Scientist: What is the target?

Colleague: A helix-turn-helix transcriptional regulator from Shewanella, possibly just one domain of it. The binder is a nanobody.

Scientist: Here are the sequences, each numbered sequentially, without antibody numbering.

Target: MPSDRVNQSIEFDINPLIGITDMCAALQKSRATVHRWVKTQKLIAPVYRNRRTLGWCPNEFKRWLSSQDNAPKH

Starting nanobody: EVQLVESGGGVVQPGGSLRLSCVASRIISGISVMAWYRQTPGNQRDWLATIFSERVTDYADSVKGRFTVSRDNAKNTVYLQMNSLRPEDTALYYCRDELSRYWGQGTLVTVSS

In silico complex, binder last:
Amino acid sequence: MPSDRVNQSIEFDINPLIGITDMCAALQKSRATVHRWVKTQKLIAPVYRNRRTLGWCPNEFKRWLSSQDNAPKH
Amino acid sequence: EVQLVESGGGVVQPGGSLRLSCVASRIISGISVMAWYRQTPGNQRDWLATIFSERVTDYADSVKGRFTVSRDNAKNTVYLQMNSLRPEDTALYYCRDELSRYWGQGTLVTVSS
């Protein structure tokens, strides 16, 4: 059980991240717009590691999509 | 403005398979984040699967390993492949565009002997 939990944690808890190309497609926006939205905190921040953007967490993005009912463009 | 039309529902025996389709129309940039839900009478709609891109998907635990969501961007179509169907999968199935929040009309799936 303990060894299986460690292996399952590594394999099954790691969700694939949404890359920049996929985020642009999902939001129907250009790379420039997506970059600007991250910089201005209009969109959630991606996961960073060292000098590299790894991508966005799907669960966080789903939560962000749900919260857009109150879009802050007032 | 997005219009969504589901199809592919029907009657199937337990253990059988069906493939649902959802065709999106009146879109400029193609389909975005699409999801599948289902509903039984007297209950709320249950989320099943989301496709964020051709490569990134997520599933409810109740359908993981049995259902697969995919898309054909050239046809503005999202699919739900349903395998190993069970009687509790009997429901009205809806697709939804999560960006615009528009729903389709639904397609009925009945799993019964």

What is the site like?

Colleague: Two helical stretches and their neighbouring loops. The target offers nonpolar I18, A26, L27, P58, F61 and L65, alongside polar Q28 and charged D22, K62 and D69. All the structures and binding outcomes here are computed, and none is measured.

Scientist: Beginning with the starting design as the running best, what do S29G and V33L in the binder's CDR1 do?

Colleague: Predicted binding is far weaker, with no reliable pose. Binder S29 starts against target Q28, and V33 against target A26, F61 and L65. Leucine may crowd that patch, or glycine may loosen the loop.

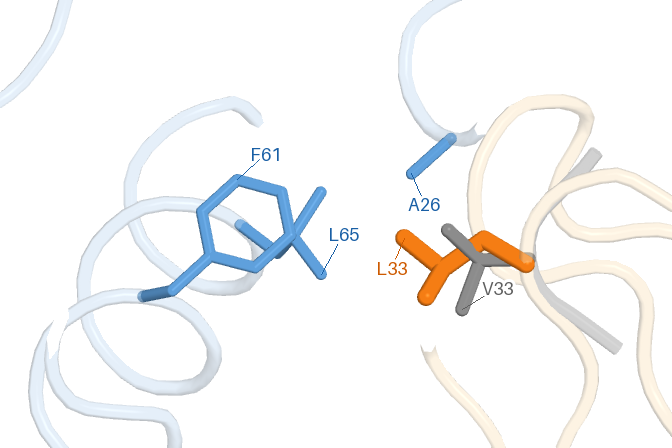
V33L near target A26, F61 and L65, with the old side chain gray, the new one orange and target residues blue, as in all close-ups. Only one of the repeated predictions is pictured each time, with dashes for its possible hydrogen bonds; the text follows the consensus of the predictions, so the two can differ.

Scientist: And R101N, in CDR3?

Colleague: Predicted affinity is about the same, so the running best stays. The arginine hydrogen-bonds to the backbone of target L65 and S66, whereas asparagine bonds to target N70. Framework W47 also gains packing against target K62, so the new contacts may offset the old.

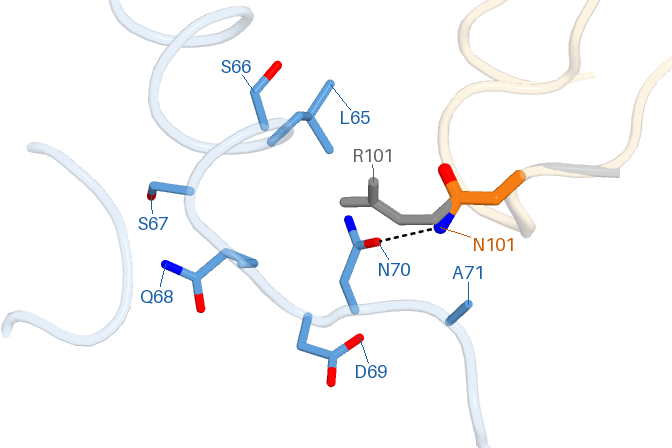
R101N beside target residues L65 through A71.

Scientist: How about I31L in CDR1 with E98Y in CDR3?

Colleague: Computed binding goes down sharply, and the model cannot place the binder with confidence. The original residues only graze the target, I31 at A25 and Q28, and E98 at L65, so these contacts don't explain the drop.

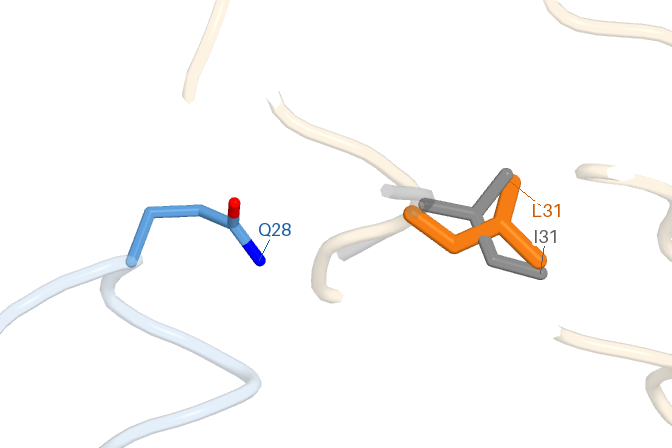
I31L beside target Q28.

Scientist: What about S53D and D58T in CDR2?

Colleague: The predicted effect is strongly negative, with no dependable pose. Binder S53 hydrogen-bonds to target D22, and an aspartate there would probably put like charges together. Threonine also cannot keep binder D58's salt bridge to target K62, so the blame is uncertain.

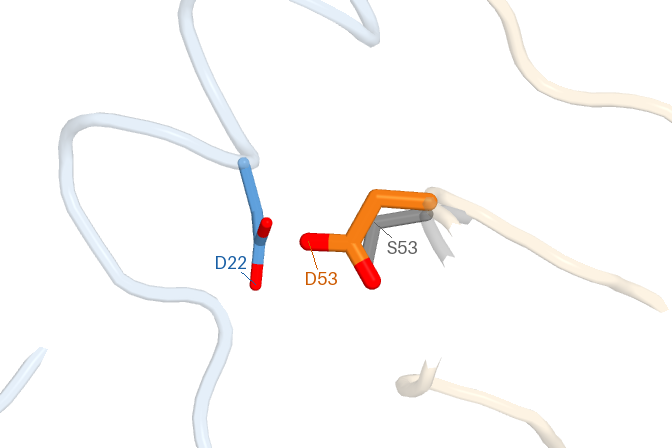
S53D beside target D22, with the variant overlaid on the earlier pose.

Scientist: What comes of S29R in CDR1 with V56I in CDR2?

Colleague: Predicted affinity is higher, and this becomes the running best. Arginine rests against target Q28, as serine does. Valine only brushes the target around I18 and P58, while isoleucine packs against both. Its extra carbon plausibly fills a nonpolar gap, though either swap could be responsible.

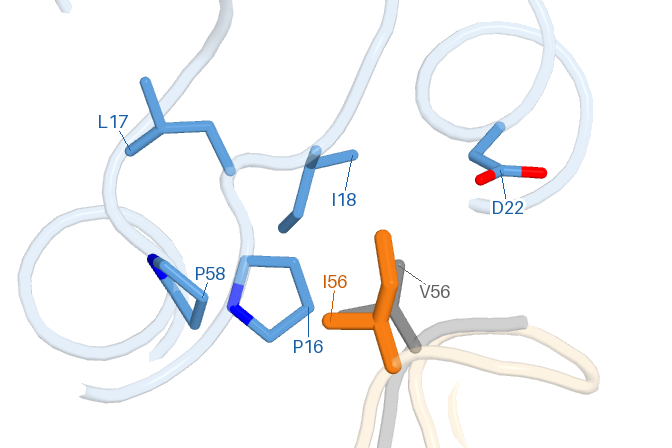
V56I among target P16, L17, I18, D22 and P58.

Scientist: On that background, F52R in CDR2 with R101V?

Colleague: The pair is expected to reduce affinity greatly, and no convincing pose emerges. Binder F52 lies against target I18, P58, F61 and K62, a largely greasy surface that probably suits a charge poorly. Valine's side chain also cannot replace R101's hydrogen bonds to the target backbone at L65, S66 and Q68.

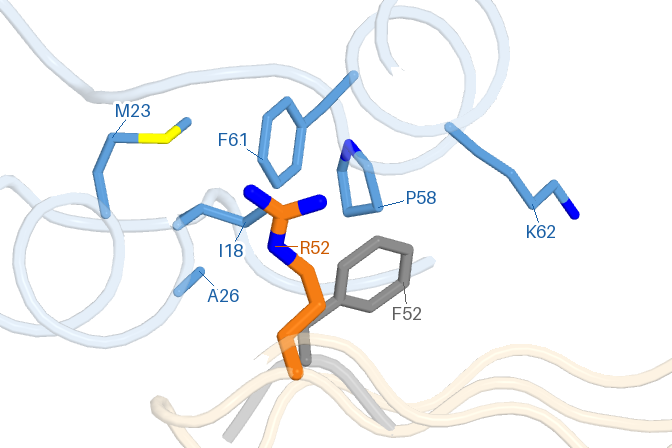
F52R among target I18, M23, A26, P58, F61 and K62, overlaid on the earlier pose.

Scientist: And S32E with V33A, in CDR1?

Colleague: Predicted binding is much weaker, and the placement is uncertain. Both original residues sit on target A26, with V33 also reaching target L65. Glutamate may be too long for that spot, while alanine would cover less nonpolar surface.

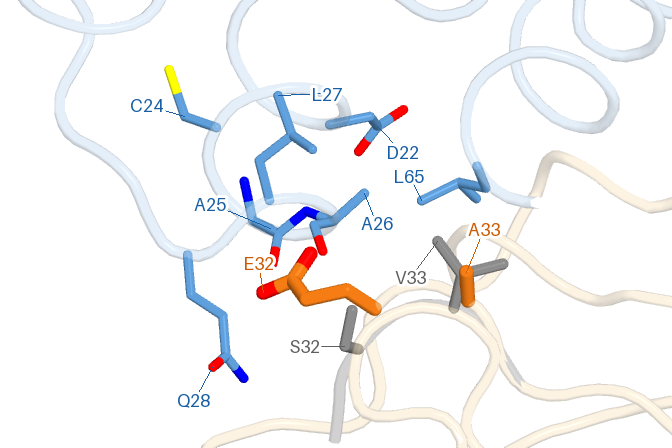
S32E and V33A near target D22, A26, Q28 and L65, overlaid on the earlier pose.

Scientist: What happens with G30D in CDR1 and F52N?

Colleague: Computed binding goes down a long way, without a trustworthy pose. Binder G30 makes a backbone hydrogen bond to target Q28, which may depend on glycine's flexibility. Asparagine removes the ring from the target's I18, P58 and F61 patch. Both F52 replacements are polar, but neither comes alone.

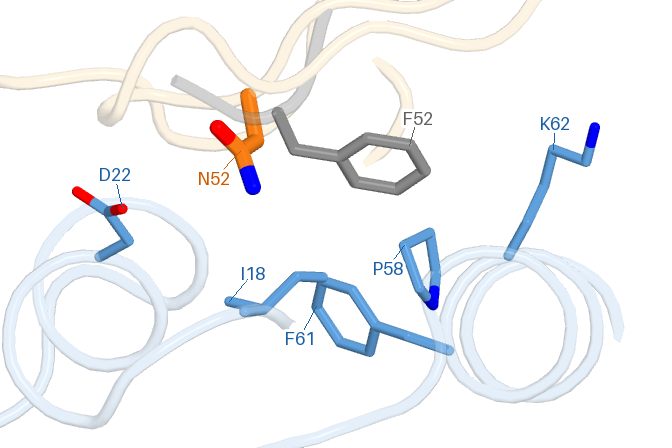
F52N among target I18, D22, P58, F61 and K62, overlaid on the earlier pose.

Scientist: How do T50E in CDR2 and L99Q in CDR3 fare?

Colleague: Predicted affinity is far lower, and the pose is unresolved. Binder T50 hardly reaches target K62, while L99 packs against target L27 and Q28. Polar glutamine may be a poor substitute for that nonpolar contact, though the glutamate could also contribute.

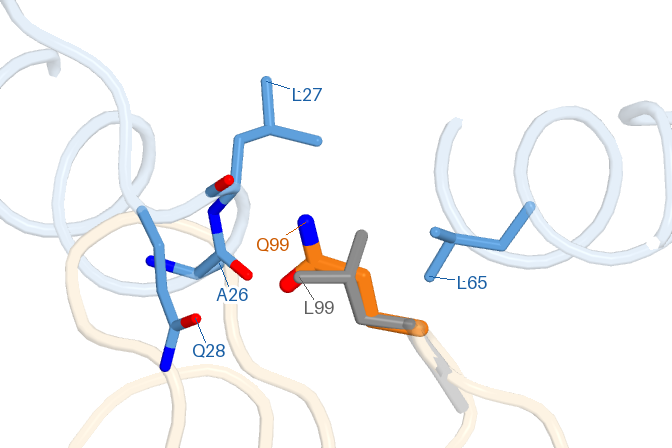
L99Q near target A26, L27, Q28 and L65, overlaid on the earlier pose.

Scientist: And L99I alone?

Colleague: The predicted effect is large and negative. Leucine's packing against target L27 and Q28 gives way to glancing contact with target A26, L27 and L65. Isoleucine is equally large and greasy but branches nearer the backbone, so shape seems to matter here.

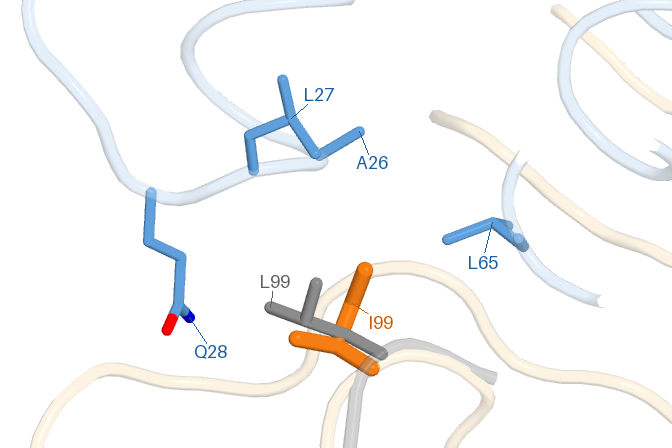
L99I near target A26, L27, Q28 and L65.

Scientist: What does S32W do?

Colleague: It is expected to reduce affinity severely, leaving no credible pose. The small serine sits against target A26, and there is probably no room for tryptophan's double ring.

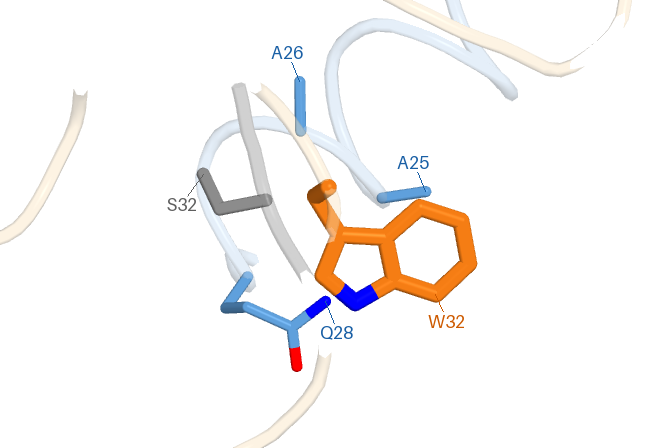
S32W beside target A25, A26 and Q28.

Scientist: And S32N with I56V?

Colleague: Predicted binding is far weaker. Binder position 32 shifts from target A26 to Q28, and valine lies against target P16 and I18 instead of I18 and P58. Target Q28 also loses its hydrogen bond with binder G30 and its packing with L99, suggesting that asparagine disturbs its surroundings, although the swaps aren't separated.

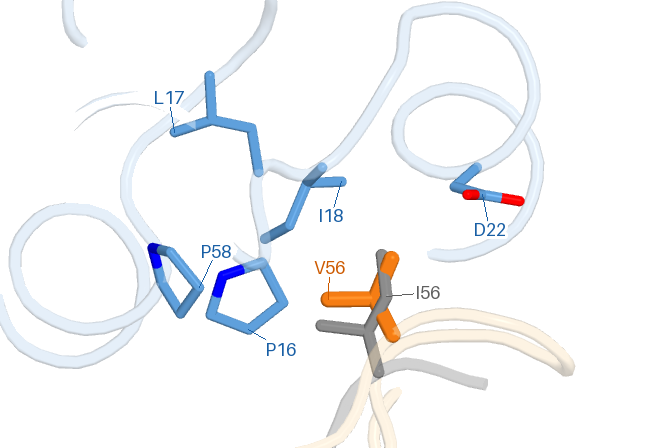
I56V with target P16, L17, I18, D22 and P58.

Scientist: What about D58I, in CDR2?

Colleague: Computed binding goes up, making this the running best. The aspartate's salt bridge to target K62 is replaced by isoleucine packing against target P58, N59 and K62. Lysine has a long nonpolar stem, and covering it and the proline may be worth more than a charge pair that competes with water.

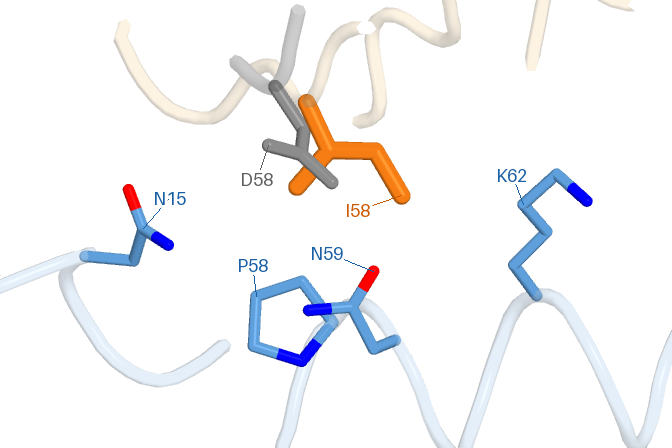
Binder D58I beside target N15, P58, N59 and K62.

Scientist: From there, S32G with I56V?

Colleague: Predicted affinity is essentially unchanged, and neither swap is kept. Glycine only skims target A26 and Q28, where serine packs. Valine keeps target I18 and P58, and binder I58 picks up target N15. Since valine is tolerated here, asparagine looks the likelier problem in the S32N variant, though the backgrounds differ.

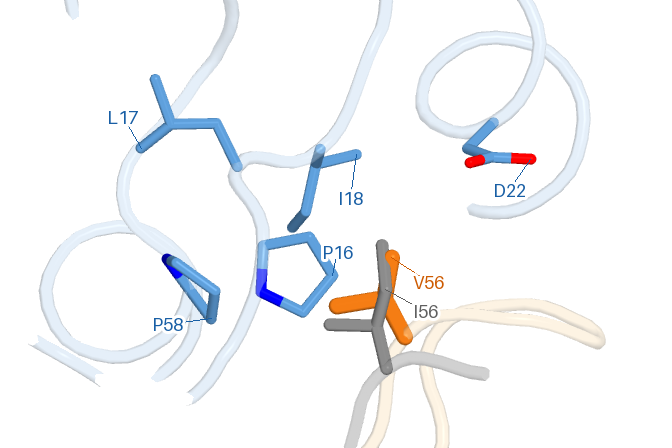
I56V near target P16, L17, I18, D22 and P58.

Scientist: How about R55H in CDR2 with R101K?

Colleague: The pair is expected to enhance affinity and joins the running best. Binder R55, salt-bridged to target D22 at the start, by now only grazes it, and histidine makes no lasting contact. R101 bonds to the backbone of target Q68 and leans on D69. Lysine instead bonds to the backbone of target L65, packs against Q68 and D69, and forms a salt bridge with D69. Binder I58 also gains target N15. The charge pair is a plausible cause, but neither swap is isolated.

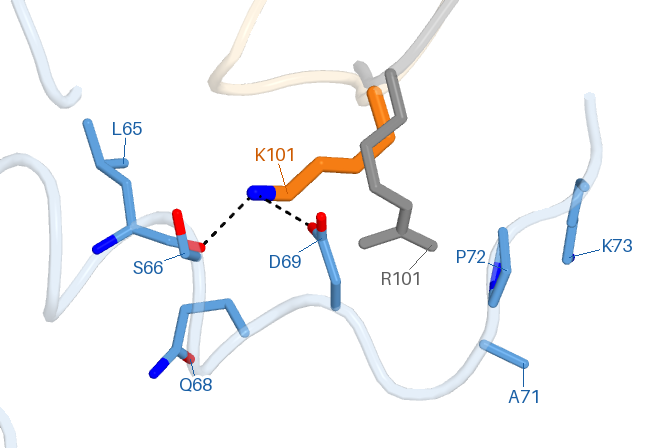
R101K near target L65, S66, Q68 and D69.

Scientist: What happens with I58D?

Colleague: Predicted affinity is lower. Aspartate trades packing against target N15, P58, N59 and K62 for a hydrogen bond to N15 and the salt bridge to K62. Binder F52 gains target K62 and L99 gains target A71, but binder R96 and K101 both lose their salt bridges to target D69. The predictions prefer isoleucine in both backgrounds.

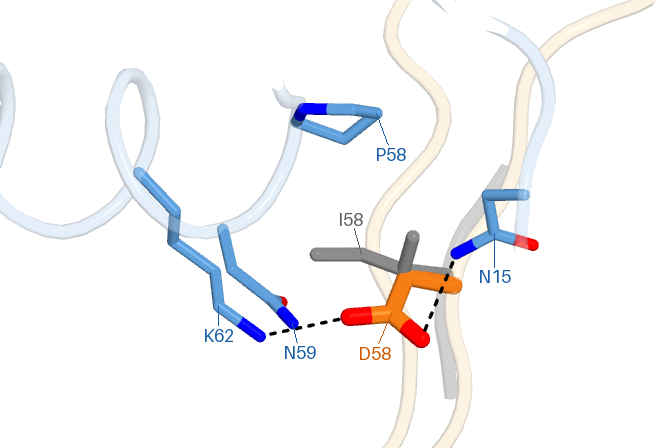
Binder I58D beside target N15, P58, N59 and K62.

Scientist: And R29F?

Colleague: Computed binding holds roughly level, so arginine stays. Phenylalanine packs against target Q28 just as arginine does, suggesting that this contact needs no charge.

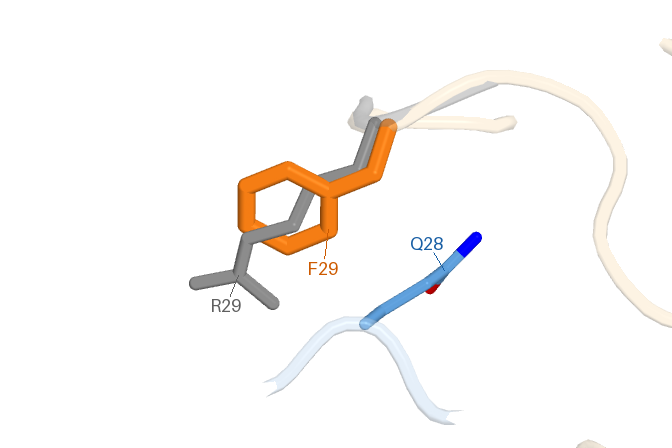
R29F beside target Q28.

Scientist: What does L99Y do?

Colleague: The predicted effect is negative. Tyrosine leaves target L27 and Q28 for N70. Binder I56 gains target P16, but I58 loses target K62, K101 loses target Q68, and R96 loses its salt bridge to target D69. The ring probably doesn't fit leucine's place and shifts the interface.

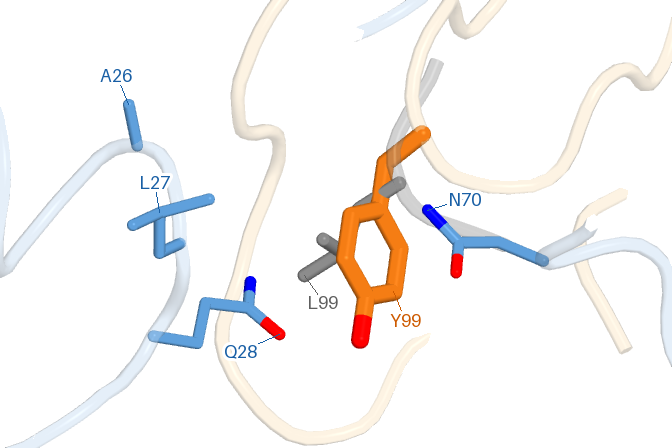
L99Y with target A26, L27, Q28 and N70.

Scientist: Which design comes out best overall?

Colleague: The one carrying S29R, R55H, V56I, D58I and R101K. Its predicted binding is far stronger than the starting design's, and its interface is modelled with confidence.

Final nanobody: EVQLVESGGGVVQPGGSLRLSCVASRIIRGISVMAWYRQTPGNQRDWLATIFSEHITIYADSVKGRFTVSRDNAKNTVYLQMNSLRPEDTALYYCRDELSKYWGQGTLVTVSS

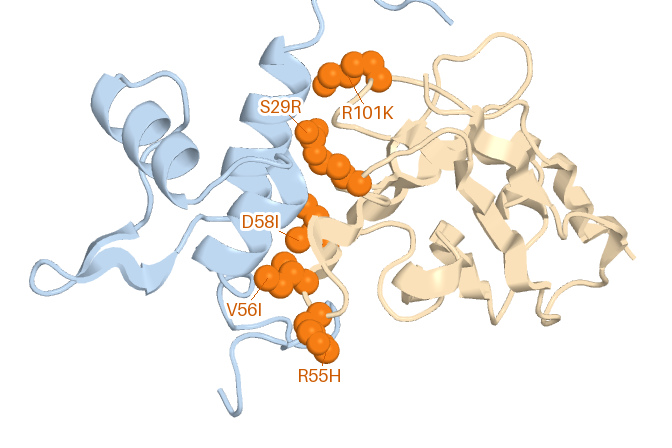
The final complex, with the target pale blue, the binder pale orange and side chains that differ from the start as orange spheres.

Scientist: So what does this target want from a binder?

Colleague: The predictions favor well-fitted nonpolar side chains: binder F52 on target I18, P58 and F61, V33 on target A26 and L65, and leucine at 99 on target L27 and Q28. They favor isoleucine or valine at binder 56, and isoleucine at binder 58 against target P58, N59 and K62. Binder R96 and K101 supply positive charge opposite target D69, and G30 bonds to target Q28 through its backbone. Binder 32 should stay small, while 29 accepts arginine or phenylalanine.

The predictions argue against bulk at binder 32, isoleucine or tyrosine at 99, and aspartate at 58, despite its salt bridge. More tentatively, since these swaps only come in pairs, they disfavor changing G30 or V33, polar residues at 52, and an acid at 53 facing target D22.